Interviewer: The target is a DUF2141 domain-containing protein from Glaciecola: MNLFQQLTLGSILVLSATAFTQAAEIQLTVSNIQVAKGSIQIAIFNSEETYNNGKAVVTKSIKVTADKLDVSFPNLIDGEYAIKLLHDENDNGRLDTNLVGMPTEGYGFSNNAGRFGPASYADANFAVVGDTPITINIR

The starting binder is a nanobody, numbered sequentially along its chain: QVQLVESGGALVQPGGSLRLSCAASGFLENVWALRWYRQAPGKEREWVAGMLVDFGKLSYEDSVKGRFTISRDDARNTVYLQMNSLKPEDTAVYYCNVLARGNYWGQGTQVTVSS

Co-folded model of the target and the binder:
């Protein structure tokens, strides 16, 4: 009395899961540029640690030709970010401070934070989900 | 308490090279810039080189462009100034400066370029 075992060669269909990373984009408007000269320096941070240690995940330098500019940062992962701006009016990298320790050249932070000094990450961070418009005024 | 200590200043012949170091200790928050200044005898302190930390931008005073290089080593918390093709006009006390929520200075290191 023999039990017939059918050996079926089962094809294991391995579905290659292409990792769909949701591409997000920061759509930055820089406003209130007082002098149409030099460059706006832009730095984007994706955590409190990178923000405090100056380890931007994206940087860009844009020549100033008007009192505002628009710039996009594509291919980001959804998450928390913060932005620092500096208007280097003479492109010389010199950054002096006033008596209270703030740069004498124009600066800005996401959420328009930093009214009375350099903004903390807690004040500057914002959520990026998909295409995210944000406006930062140079102070 | 933040402290900056420069080292590497020396007497060197014209055309020679030196590397200055600036070791930082203590906690620095929100560093904007790392800078080198110099002061020759009888002159005001002048800016030489800078790094906008958050933005990765390097800039140099015209008389040192192509000869001097600012850099950093984050693991060692140290800023460097590589000085090549030194001239007698480069003779000065060199100061490290860190701009953060405060403005911090080292005590300086002497560089002398002479035959």
């Amino acid at each position: 009395m023999n039990l017939f075992q059918q050996l079926t060669l089962g094809s294991i269909l391995v579905l290659s899961a292409t990792a769909f990373t949701q591409a997000a984009e920061i759509q930055l408007t820089v406003s209130n540029i007082q002098v149409a000269k030099g460059s706006i320096q832009i730095a984007i941070f994706n955590s409190e640690e990178t923000y405090n240690n100056g380890k931007a995940v994206v940087t860009k330098s844009i020549k100033v030709t008007a009192d505002k500019l628009d710039v996009s940062f594509p291919n980001l992962i959804d998450g928390e970010y913060a932005i620092k701006l500096l208007h280097d009016e003479n492109d010389n990298g010199r950054l002096d401070t006033n008596l209270v320790g703030m740069p004498t050249e124009g600066y800005g932070f996401s959420n328009n934070a930093g009214r009375f000094g350099p903004a903390s990450y807690a004040d500057a961070n914002f959520a990026v989900v998909g295409d995210t418009p944000i406006t930062i005024n140079i102070r | 308490q933040v402290q900056l200590v420069e080292s590497g200043g020396a007497l060197v012949q014209p055309g020679g090279s030196l590397r200055l170091s600036c070791a930082a200790s203590g906690f620095l928050e929100n560093v904007w810039a790392l800078r080198w200044y110099r002061q020759a005898p009888g002159k005001e302190r002048e800016w030489v080189a800078g790094m906008l930390v958050d933005f990765g931008k390097l800039s140099y005073e015209d008389s040192v462009k192509g000869r001097f290089t600012i850099s950093r080593d984050d693991a060692r918390n140290t800023v460097y100034l590589q000085m090549n093709s030194l001239k007698p006009e480069d003779t000065a006390v060199y100061y490290c400066n860190v701009l953060a929520r405060g403005n911090y200075w080292g005590q300086g290191t002497q560089v002398t370029v002479s035959s």

Designer: Every structure and outcome here comes from computed predictions, not measurements.

Interviewer: Will the target be bound less tightly after the binder edits L to Y at position 52 and S to L at position 59?

Designer: Yes, less tightly, by prediction. Binder L52 rests against target L86, G93 and L95, while S59 hydrogen-bonds to the target backbone at N92 and G93. Leucine's side chain cannot make those bonds, but the variant has no reliable pose to show what matters.

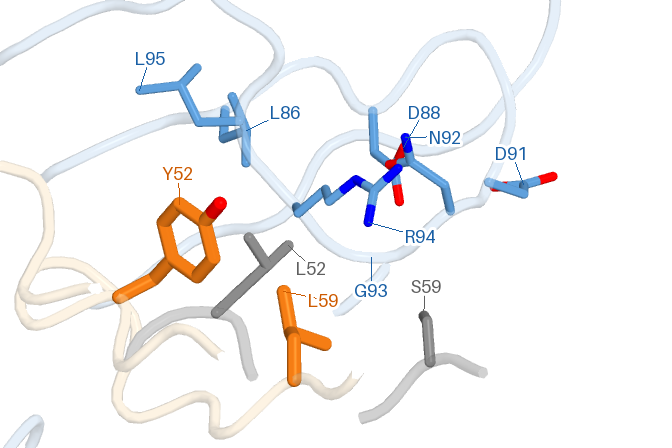
L to Y at position 52 and S to L at position 59, old side chains gray and new orange, with target L86, N92, G93 and L95 in blue. Throughout, dashed lines are the polar contacts of just the one model drawn; the description keeps to bonds found in a majority of the models.

Interviewer: What follows from F to D at position 55 with R to L at position 101?

Designer: Decline, predicted to be large. Binder F55 covers target Q41, I42, A43, K84, L85 and L86, and binder R101 meets target P118. The new pose is uncertain, but a small, charged aspartate probably suits that largely nonpolar patch poorly.

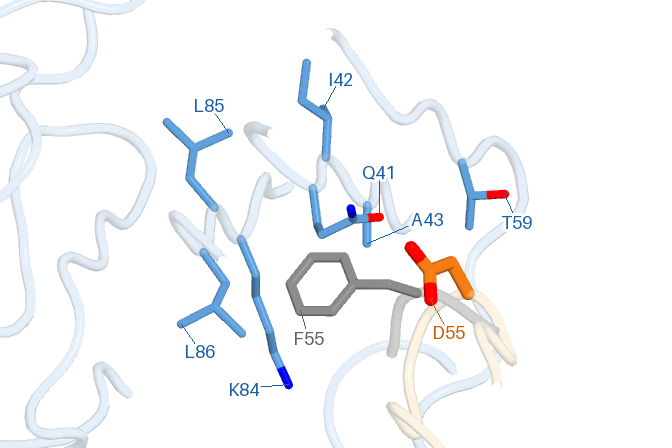
F to D at position 55, overlaid on the earlier pose, near target Q41, A43 and L86.

Interviewer: Is L to V at position 52 with F to D at position 55 expected to increase affinity?

Designer: No, a large decrease is expected. Both edits shorten side chains that lie against target L86, and no dependable pose emerges. The recurring aspartate is suspect, though not isolated.

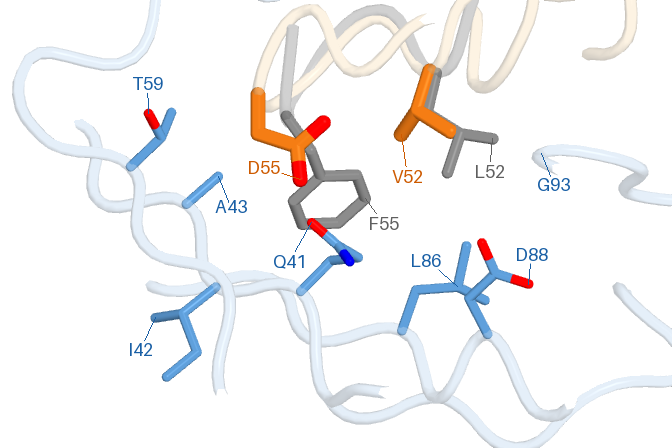
L to V at position 52 and F to D at position 55, overlaid on the earlier pose, near target A43, L86 and G93.

Interviewer: Will binding be weaker after E to K at position 29 and L to N at position 99?

Designer: No, it is predicted to be tighter, and both edits are kept. Binder K29 settles against target N52, which glutamate only grazes, and binder N30 gains a backbone hydrogen bond there. Position 99 trades packing against target L95 and T97 for a hydrogen bond to T97. Either edit could be responsible.

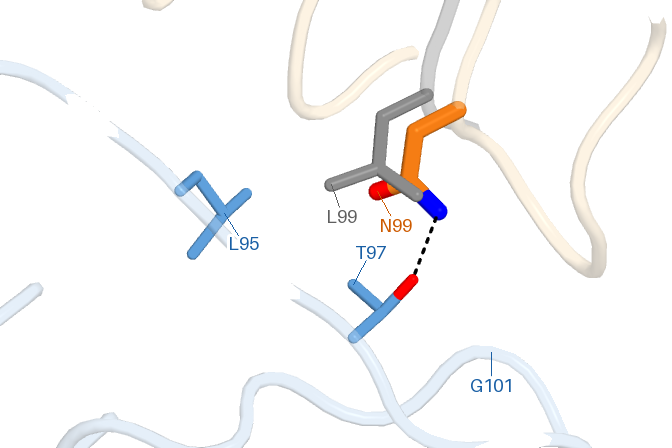
L to N at position 99, with target L95, T97 and G101.

Interviewer: Give me a verdict on L to I at position 52 with S to Y at position 59.

Designer: Decline, and a steep one in the prediction. Binder I52 loses target G93. Tyrosine replaces serine's hydrogen bond to that glycine with one to target D88, and binder N30 loses its bond to target N52. This target loop may accommodate the changed shapes poorly.

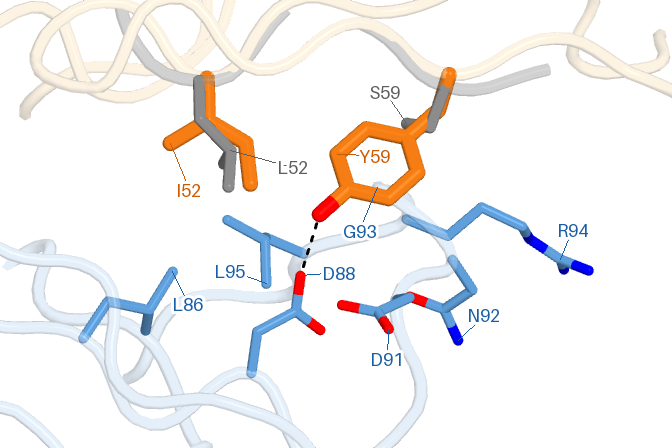
L to I at position 52 and S to Y at position 59, with target L86, D88 and G93.

Interviewer: Should F to M at position 55 with R to A at position 101 raise affinity?

Designer: No, a decrease is expected. Methionine keeps only target Q41 and L86 from the ring's patch, suggesting that a flexible chain cannot replace a broad, flat one. Binder A101 contacts target P118, but binder N30's bond to target N52 disappears.

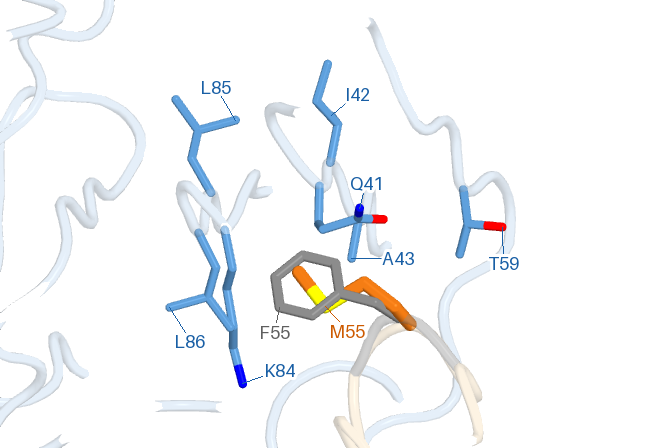
F to M at position 55, with target Q41, A43 and L86.

Interviewer: Will the hold loosen after F to D at position 55 and K to S at position 57?

Designer: Yes, greatly, as modelled, with no trustworthy pose. Binder K57 only brushes the target in the best design so far, so losing the ring is the likelier cause.

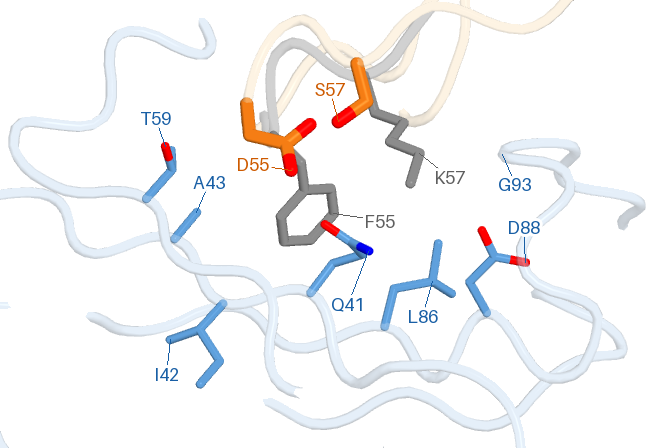
F to D at position 55 and K to S at position 57, overlaid on the earlier pose, near target Q41, L86 and D88.

Interviewer: Sum up L to K at position 52.

Designer: Decline, computed to be large. Lysine keeps leucine's contacts and adds a salt bridge to target D88 and a hydrogen bond to target R94's backbone, while binder R35 loses its bond to target L95. Contacts alone hardly explain this; placing a charge beside target L86 and L95 may be costly.

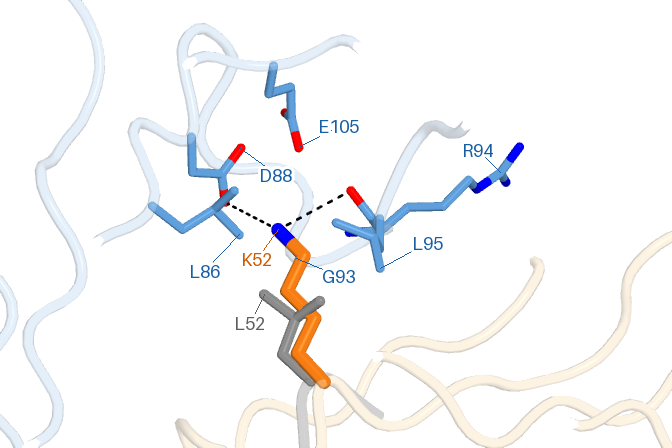
L to K at position 52, with target L86, D88, R94 and L95.

Interviewer: Is higher affinity expected from R to D at position 35 with A to R at position 100?

Designer: Yes, an increase is expected, and both carry forward. Neither new residue touches the target steadily, and the bond from position 35 to target L95 goes. The benefit may be indirect: binder L52 now reaches target R94, and binder R72 bonds to the target backbone at N53 and G54.

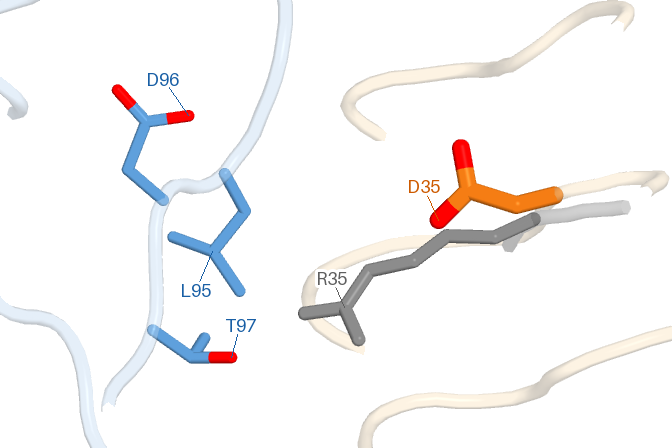
R to D at position 35, with target L95, D96 and T97.

Interviewer: Will the target be held less tightly after A to L at position 33?

Designer: Yes, that is the prediction. Both side chains touch target L95, but the extra bulk may displace neighbours: binder N99 loses that leucine, and binder R101 loses its hydrogen bond to target P118.

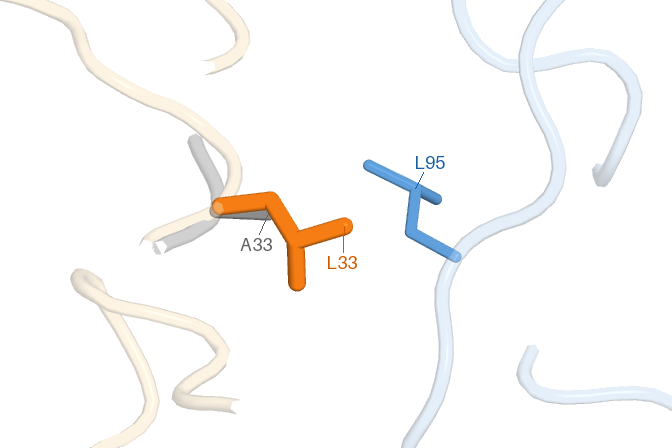
A to L at position 33, with target L95.

Interviewer: What verdict describes K to S at position 29 with F to S at position 55?

Designer: Decline, a large predicted one. The pose is unresolved, but serine is probably too small to replace either lysine against target N52 or the ring across the target's strands.

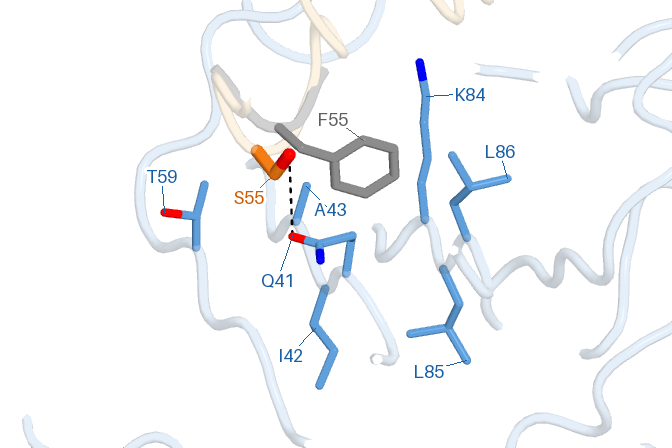
F to S at position 55, with target A43, K84 and L86.

Interviewer: Should affinity rise with F to T at position 55 and N to Y at position 103?

Designer: No, a large drop is expected, and the binder cannot be placed reliably. Its N103 only skims target T97, V100 and G101, so suspicion again falls on the missing ring.

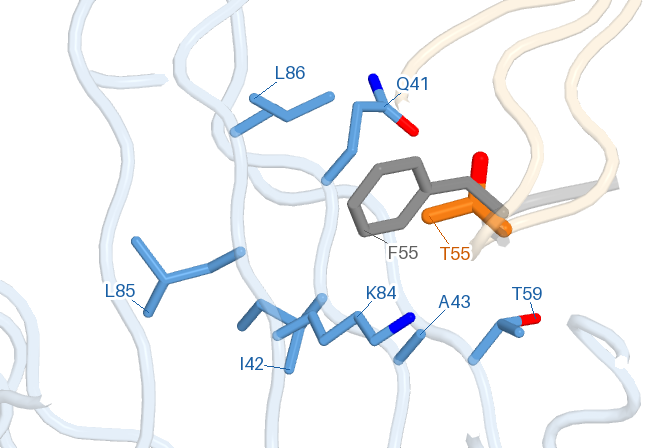
F to T at position 55, with target A43, K84 and L86.

Interviewer: Will binding weaken after V to K at position 53?

Designer: Yes, modelled binding is weaker. Both residues merely graze target N53 and G54, so local contacts explain little. Farther away, binder R101 loses its packing against target P118.

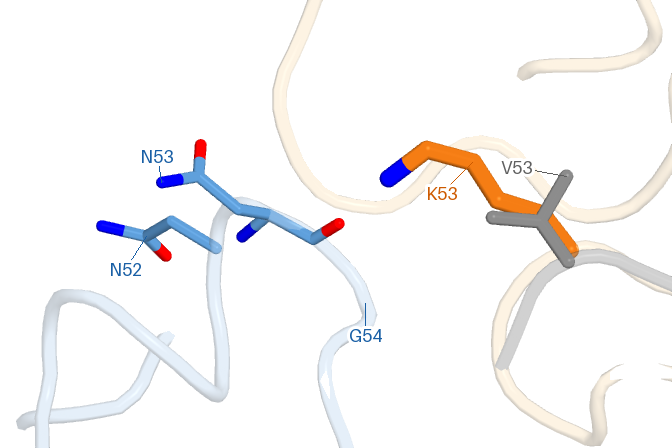
V to K at position 53, with target N52, N53 and G54.

Interviewer: Describe K to Y at position 57 with S to A at position 59.

Designer: Decline is the prediction. Tyrosine leans on target Q41 and G93, but alanine lacks the hydroxyl that bonds to G93. Binder W32 also loses target Y107, and binder R101 its bond to target P118. These losses may outweigh the new packing.

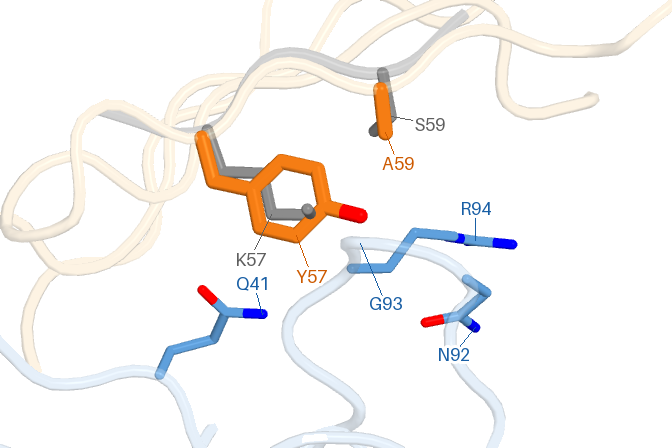
K to Y at position 57 and S to A at position 59, with target Q41 and G93.

Interviewer: Is N to E at position 30 with R to V at position 101 expected to improve affinity?

Designer: No, a decrease is expected. Binder E30 keeps the backbone bond to target N52 but loses the packing. Valine, perhaps too short, gives up target P118 and scarcely reaches target M102.

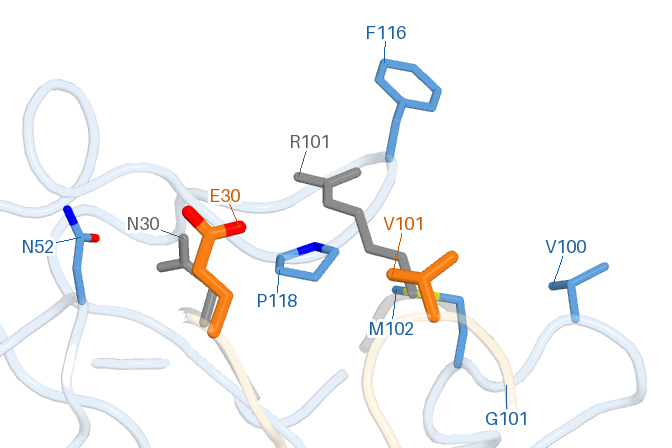
N to E at position 30 and R to V at position 101, with target N52, M102 and P118.

Interviewer: Will the target be bound less tightly after R to F at position 101?

Designer: No, more tightly, by prediction, so the edit stays. Arginine's hydrogen bond to target P118 goes, but phenylalanine nestles among target M102, P103, Y107, F109, G117 and P118. This hydrophobic pocket appears to suit an aromatic ring. Binder N30 also gains hydrogen bonds to target K84 and A119.

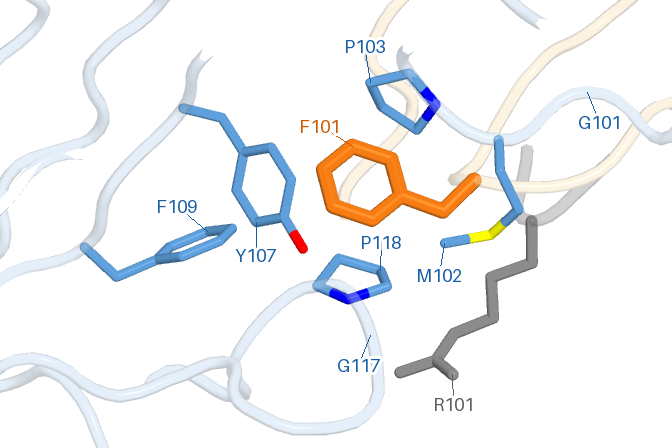
R to F at position 101, with target M102, P103, Y107, F109 and P118.

Interviewer: And a verdict on L to N at position 52 with K to S at position 57?

Designer: Decline, as computed. Serine gains a hydrogen bond to target G93, but polar asparagine retains only target R94. Losing contact with target L86 and L95 plausibly costs more than the bond returns.

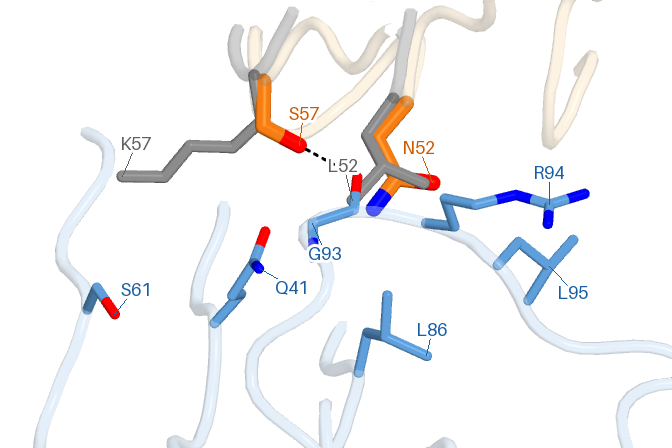
L to N at position 52 and K to S at position 57, with target L86, G93, R94 and L95.

Interviewer: Is N to K at position 103 expected to increase affinity?

Designer: No, essentially no change is expected, and the edit is not kept. Binder K103 makes a backbone hydrogen bond with target V100 and rests against target G101, without evident benefit.

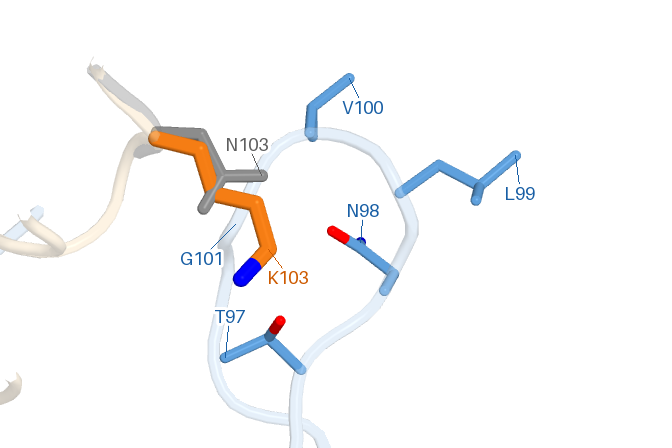
N to K at position 103, with target L99, V100 and G101.

Interviewer: Which design is best overall?

Designer: This one, predicted to bind far better than the start, with a confidently modelled interface: QVQLVESGGALVQPGGSLRLSCAASGFLKNVWALDWYRQAPGKEREWVAGMLVDFGKLSYEDSVKGRFTISRDDARNTVYLQMNSLKPEDTAVYYCNVNRFGNYWGQGTQVTVSS

It carries E to K at position 29, R to D at position 35, L to N at position 99, A to R at position 100 and R to F at position 101.

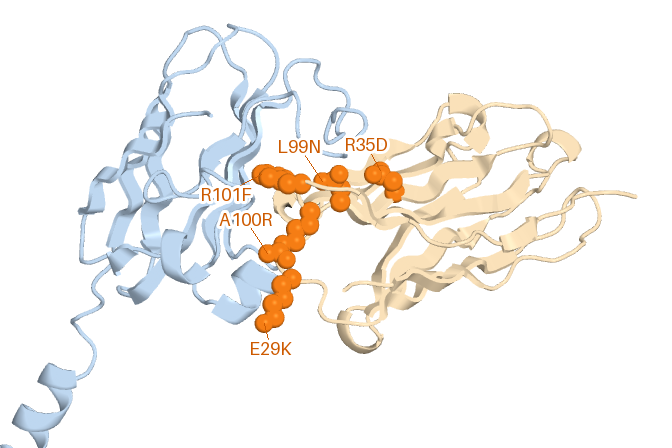
The final complex, target pale blue and binder pale orange, with side chains that differ from the start as orange spheres.

Interviewer: What does this target want from a binder?

Designer: The predictions favor two aromatic anchors: binder F55 across the target strands around A43 and L86, and binder F101 beside target Y107, F109 and P118. Binder W32 and L52 add nonpolar cover for target L86 and L95, with a small alanine preferred at position 33. Polar contacts surround these, including binder N30 with target N52 and a salt bridge from binder D54 to target K84.

They disfavor lysine at binder positions 52 and 53 and leucine at 33. They also favor keeping binder F55 and S59, although every replacement of those comes paired with another edit. Above all, they discourage giving up well-fitted hydrophobic side chains for extra polar bonds.